User: The surface this binder covers is a stretch of strands and neighbouring loops on the Obg domain of GTPase Obg, from Buchnera aphidicola subsp. Baizongia pistaciae.

Target: MKFLDKAIIHVIAGNGGHGRTSFRREKYIPKGGPDGGDGGNGGNVWLQTVTNLNTLIDFKFTKIFKAQDGQQGFNKKKTGKKGSDIVIQIPIGTKIIDHNTNEIIEDMIQDKQLVLVAKGGWHGLGNTRFKSSTNRIPIKHTKGTQGEFRILRLELILI

Starting minibinder, 63 residues: SLKDKFIDAIEKEDLSDKQLTKLGKAMQVLNEEYRKHEDEPGYDEEDVVKEFKRKIKKIKKED

How do they fit together?

Model: The binder's first two helices lie against target I12, I64, F149 and I151. Binder D4 and D17 form salt bridges with target K66 and K63, and the end of helix 2 meets the target loops around N15 and Q146. Every structure and binding effect discussed here is computed, not measured.

User: The first candidate is L20M/E38M. Binder L20, in helix 2, rests on target K63, and loop residue E38 hydrogen-bonds to target H18. What happens?

Model: Predicted binding is greatly reduced, and the starting design stays the incumbent. No reliable pose emerges, so I can only suggest that leucine's branched shape or glutamate's polar tip is missed.

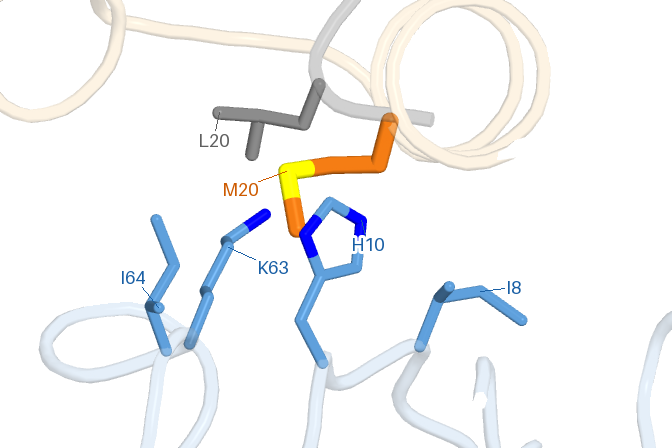
L20M near target H10 and K63, with the old side chain gray, the new one orange and target residues blue. These views use one predicted model apiece and draw its polar contacts as dashes; the discussion ignores those that don't recur across predictions.

User: What about D4E/E11D/Q28N/R35L? D4 pairs with target K66, E11 grazes target I64, Q28 lies on target F149, and R35 hydrogen-bonds to the target backbone at G16 and G144.

Model: A large predicted loss, with the binder's placement uncertain. Leucine cannot make arginine's side-chain hydrogen bonds, though any of the four swaps could be responsible.

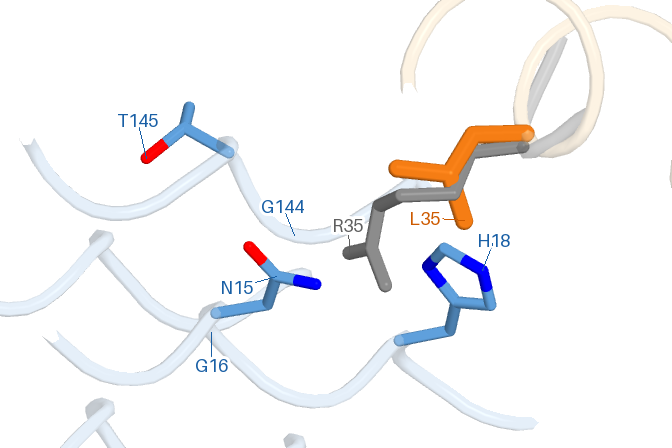
R35L, overlaid on the earlier pose, near target N15, G16 and G144.

User: And T21V/Q28N, both in helix 2? T21 touches target I151, and Q28 touches target F149.

Model: Predicted binding is improved, making this the incumbent. V21 contacts target H99 as well as I151, and N28 keeps target F149, although binder K3 loses its hydrogen bond to target N15. Trading a hydroxyl for a methyl plausibly suits the nonpolar I151, but neither swap is tested alone.

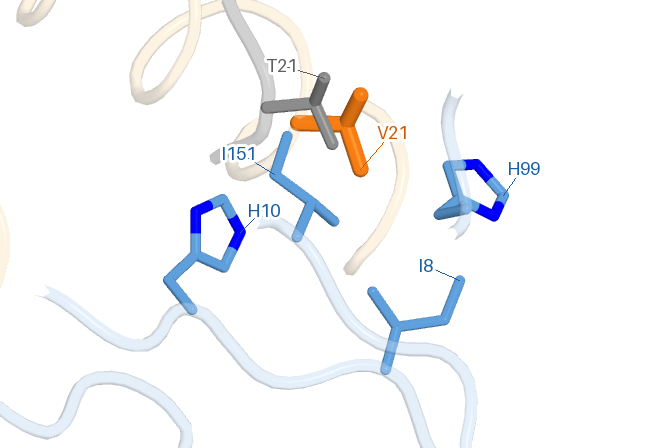
T21V beside target H99 and I151.

User: How does I7V/L20V/G24S/E38R fare? I7, in helix 1, nestles among target I12, I64 and K66. L20 meets target K63, G24 skims target H10 and F149, and E38 now pairs with target K143.

Model: It is predicted to destabilize the complex greatly, and yields no dependable pose. Arginine may repel target K143, and the shorter valines may loosen the packing.

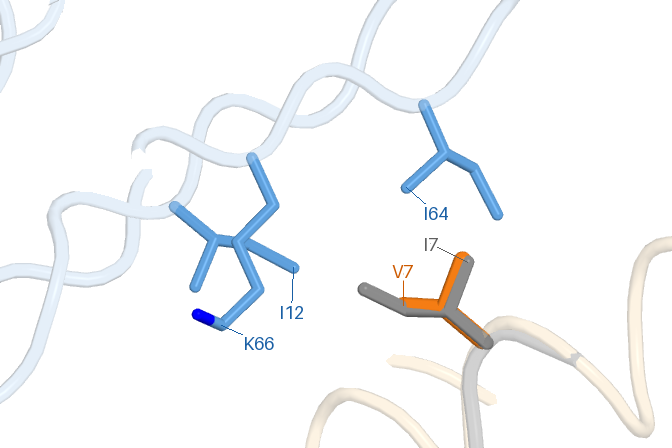
I7V, overlaid on the earlier pose, with target I12, I64 and K66.

User: Consider D4S/D17E/L20R/R35W. D4 pairs with target K66, D17 and L20 share target K63, and R35 contacts target G144 and Q146.

Model: Predicted binding is sharply reduced. There is no trustworthy structure to inspect, but removing D4's charge and putting arginine beside target K63 could both cost attraction.

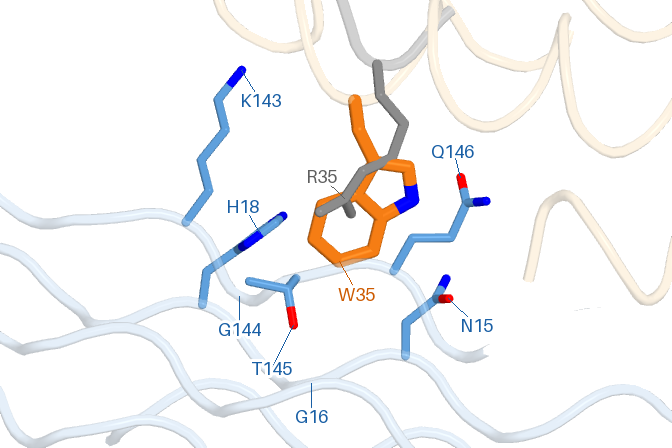
R35W among target N15, H18, G144 and Q146.

User: What of I7M/N31Y? I7 sits against target I12, I64 and K66, while N31, in helix 2, hydrogen-bonds to target Q146.

Model: The predicted loss is large, and the pose unresolved. Tyrosine may crowd the target loop, or flexible methionine may fit less snugly than isoleucine.

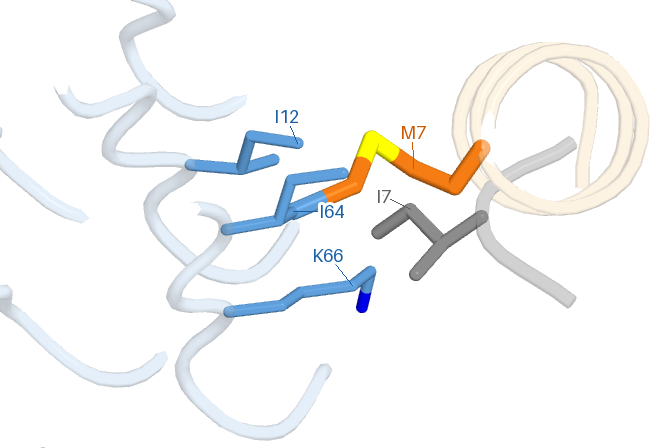
I7M facing target I12, I64 and K66.

User: And N31H/D39E? N31 has that bond to target Q146, and loop residue D39 forms a salt bridge with target K143.

Model: Predicted binding is reduced. H31 leans on target Q146 and hydrogen-bonds to target N15, while E39 exchanges the salt bridge for a hydrogen bond to target H141. Perhaps the new bonds do not repay the old ones.

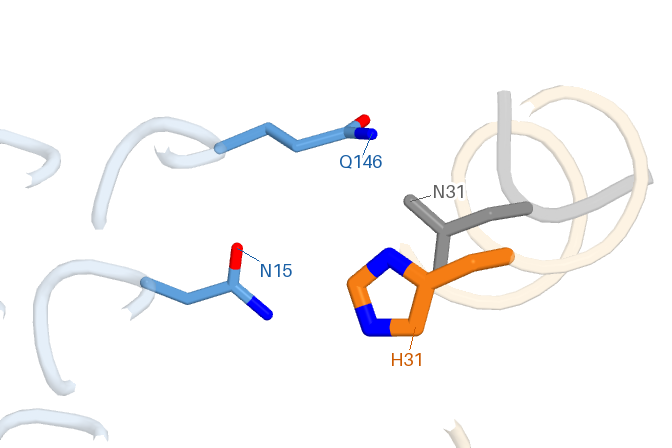
N31H with target N15 and Q146.

User: What does D4Y/E38Q do? These acids pair with target K66 and K143 respectively, though D4 also lies near the like-charged target D69.

Model: It is predicted to destabilize the complex severely, leaving no credible pose. Giving up both salt bridges is a likely cause.

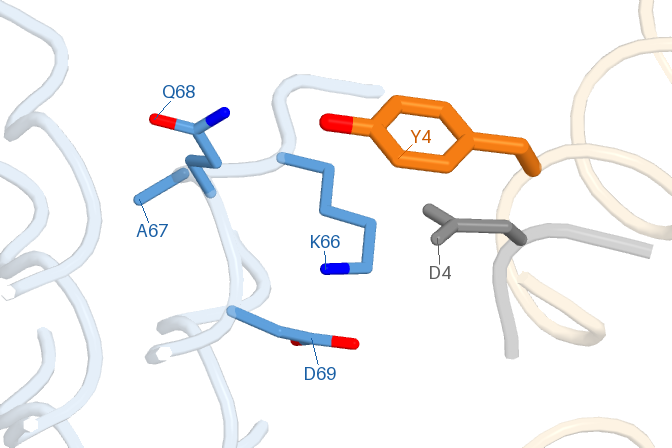
D4Y near target K66 and D69.

User: How about N31A/R35W? N31 hydrogen-bonds to target Q146, while R35 touches that residue and bonds to the backbone of target G144.

Model: A predicted gain, and the new incumbent. A31 only brushes target Q146, but W35 spreads across target N15, H18, G144, T145 and Q146, its backbone bonding to target K143. The broad ring seems to suit these loops, perhaps with alanine making room. R35W also appears in an earlier losing candidate, so the accompanying swaps matter.

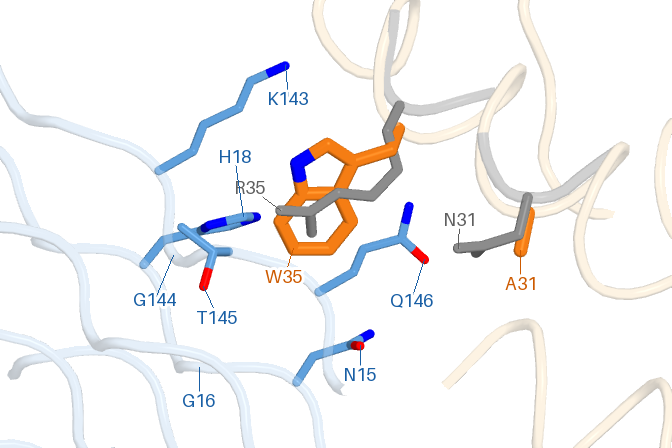
N31A/R35W with target N15, H18, G144, T145 and Q146.

User: What follows from D17L/A31H? D17, in helix 2, pairs with target K63, and A31 hardly reaches target Q146.

Model: Predicted binding is much reduced, with no settled pose. Leucine cannot keep the salt bridge, and histidine at 31 now features in two losses, so either could contribute.

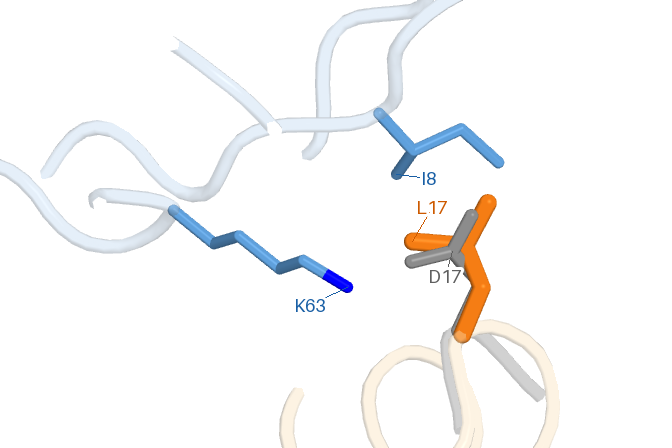
D17L beside target I8 and K63.

User: And L20I/G24Y/A31V/D39E? L20 contacts target H10 and K63, G24 skims target H10 and F149, A31 grazes target Q146, and D39 pairs with target K143.

Model: This brings a large predicted loss and no reliable placement. Tyrosine in glycine's small space might push helix 2 off the strands, though that swap is not isolated.

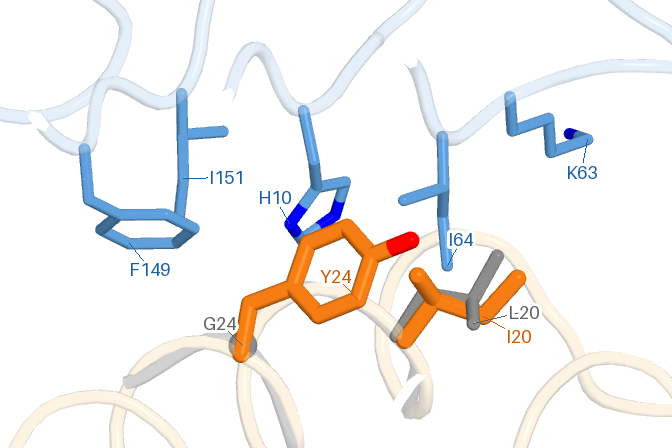
L20I/G24Y, overlaid on the earlier pose, near target H10, K63 and F149.

User: What about K3F/D39Q? K3, in helix 1, lies against target K66, and D39 has its bridge to target K143.

Model: Predicted binding is greatly reduced. F3 adds target I12, and Q39 reaches target H18 and H141. However, the salt bridges from binder positions 4 and 39 vanish, as does binder S1's hydrogen bond to target D69, probably outweighing the added contacts.

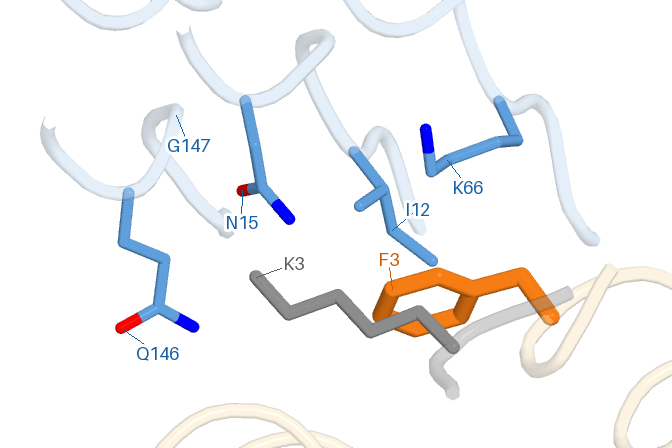
K3F with target I12, N15 and K66.

User: What comes of I7M/E38Q? I7 lies among target I12, I64 and K66, and in the incumbent E38 hydrogen-bonds to target H18.

Model: The pair is predicted to destabilize the complex greatly, and no dependable structure shows why. Each swap also appears in an earlier large loss. Unbranched methionine may sit poorly on the strands, or the acid's charge may be missed near target K143.

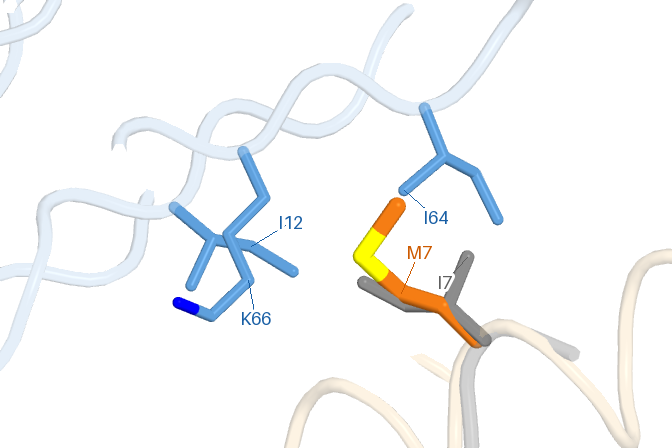
I7M beside target I12, I64 and K66.

User: Take K3R/A9L/K25N/E32K. K3 touches target K66, and A9 has no steady partner. In helix 2, K25 rests on target I151 and E32 brushes target Q146.

Model: This candidate is predicted to stabilize the complex and becomes the incumbent. R3 lies along target I12 and K66, hydrogen-bonding to target N15 and the G147 backbone. N25 bonds to target N100, and binder A31's backbone to target Q146. L9 and K32 make little or no contact, so the new hydrogen bonds are the likelier explanation, though no swap is isolated.

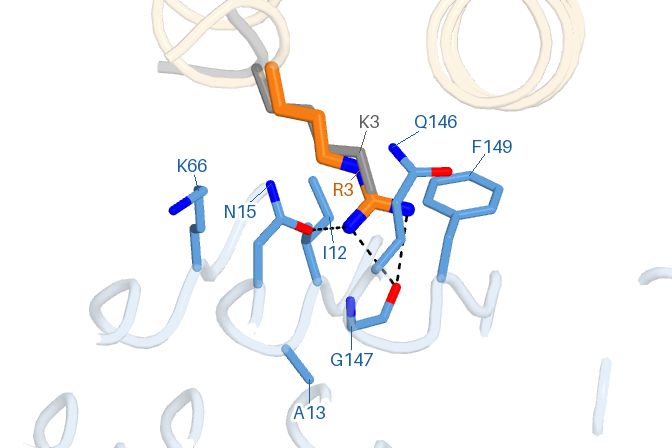
K3R among target I12, N15, K66 and G147.

User: How does I7Y/G24M/N28W/E38S compare? I7 contacts target I12, I64 and K66, and N28 target F149. G24 skims target H10 and F149, and E38 now only grazes target H18 and K143.

Model: The predicted loss is large. M24 and W28 gain contacts around target F149, but Y7 loses target I64, S38 has no steady partner, and binder R3 releases target I12 and G147 for other partners. The added bulk may distort the fit.

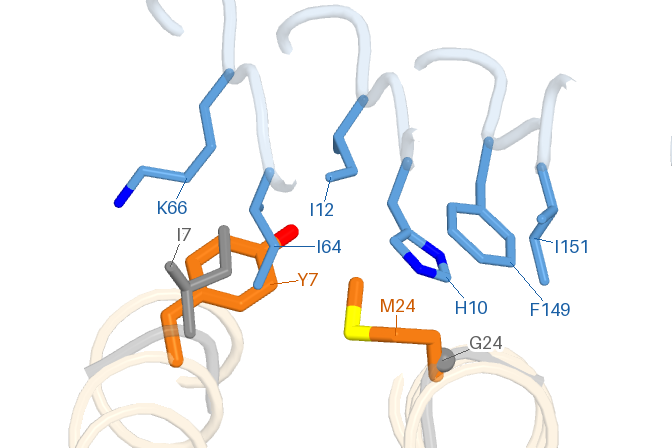
I7Y/G24M near target H10, I12, I64 and F149.

User: And F6M/I7V/S16T/R54K? Of these, only I7 steadily touches the target, at I12, I64 and K66.

Model: Predicted binding is essentially unchanged, so the incumbent stays. V7 keeps only target I64, while binder R3 gains a bond to target A13's backbone. Valine seems tolerable here, suggesting that the earlier loss involving I7V owes more to its companions.

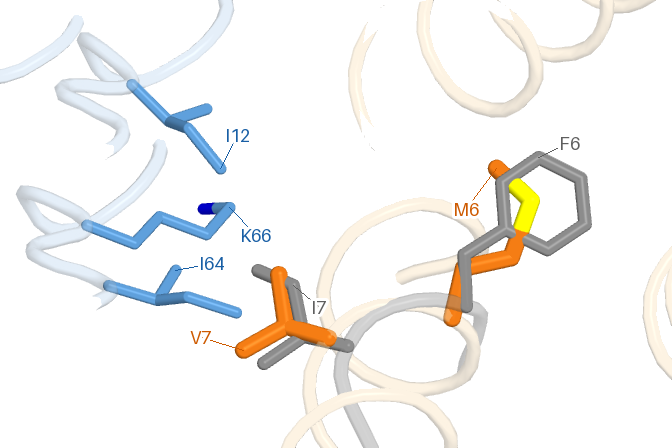
F6M/I7V with target I12, I64 and K66.

User: What does M27F/V49A do? M27, in helix 2, sits against target I12 and F149, while V49, in helix 3, has no lasting target contact.

Model: It is predicted to destabilize the complex. F27 loses target I12 and scarcely meets F149, and binder S1 lets go of target D69. A rigid ring may fit worse than pliable methionine, or alanine may weaken the binder's own fold.

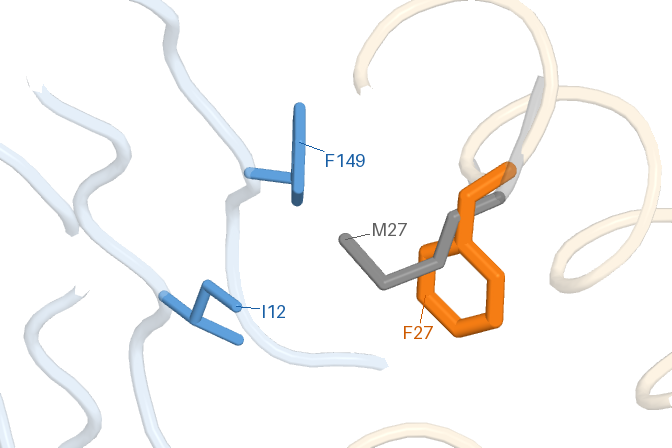
M27F beside target I12 and F149.

User: What about S1K/V21L/N25W/D39Q? S1 and N25 hydrogen-bond to target D69 and N100 respectively, V21 touches target H99 and I151, and D39 now just brushes target K143.

Model: Predicted binding is heavily reduced. L21 adds target I8 and Q39 rests on target K143, but K1 hardly reaches target D69 and W25 finds no steady partner. Binder M27 also loses target F149, and A31 its bond to target Q146. The missing hydrogen bonds plausibly outweigh the new packing.

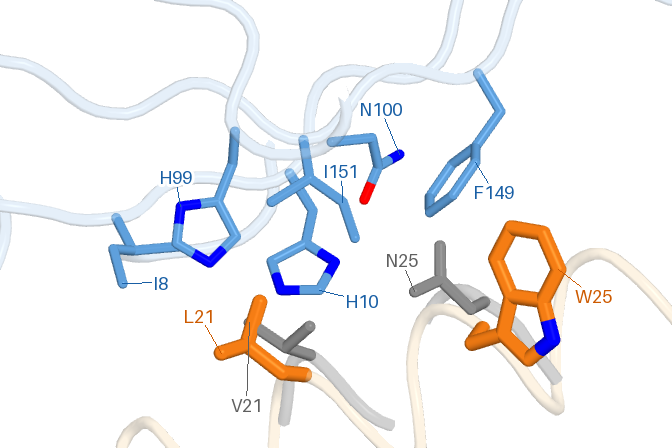
V21L/N25W near target H99, N100 and I151.

User: Which design is best overall, and what does this target want?

Model: The best is the incumbent carrying K3R/A9L/T21V/K25N/Q28N/N31A/E32K/R35W, a large predicted gain over the start.

Its sequence: SLRDKFIDLIEKEDLSDKQLVKLGNAMNVLAKEYWKHEDEPGYDEEDVVKEFKRKIKKIKKED

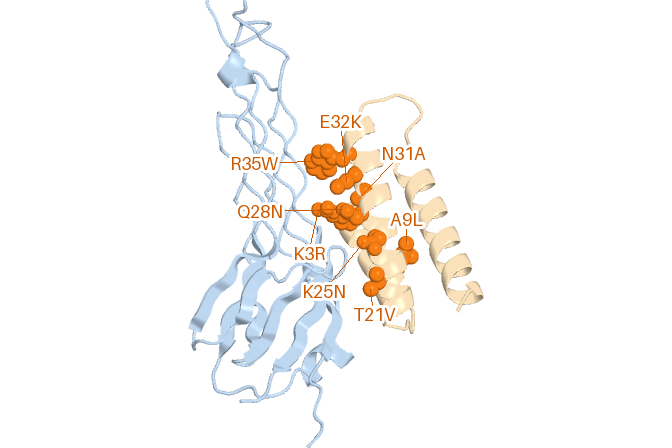
The final complex, with the target pale blue, the binder pale orange and side chains that differ from the start as orange spheres.

Over the strands, the predictions favor moderately sized nonpolar side chains: binder I7 and I10 on target I64, L20 on target H10 and K63, V21 on target H99 and I151, and M27 on target I12 and F149. A large ring is favored at binder 35, across the target loops around H18 and G144, alongside a small alanine at 31.

Around that packing, they favor acids at binder 4 and 17 for target K66 and K63, arginine at 3 to reach target N15 and G147, and small hydrogen-bonding residues at 1 and 25 for target D69 and N100.

They disfavor candidates that remove those salt bridges, put positive charge beside target K63 or K143, enlarge binder G24, or bring rings to binder 3, 7, 25, 27, 28 or 31. Because the swaps always come in groups, each preference is an inference, and extra contact alone does not ensure a predicted gain.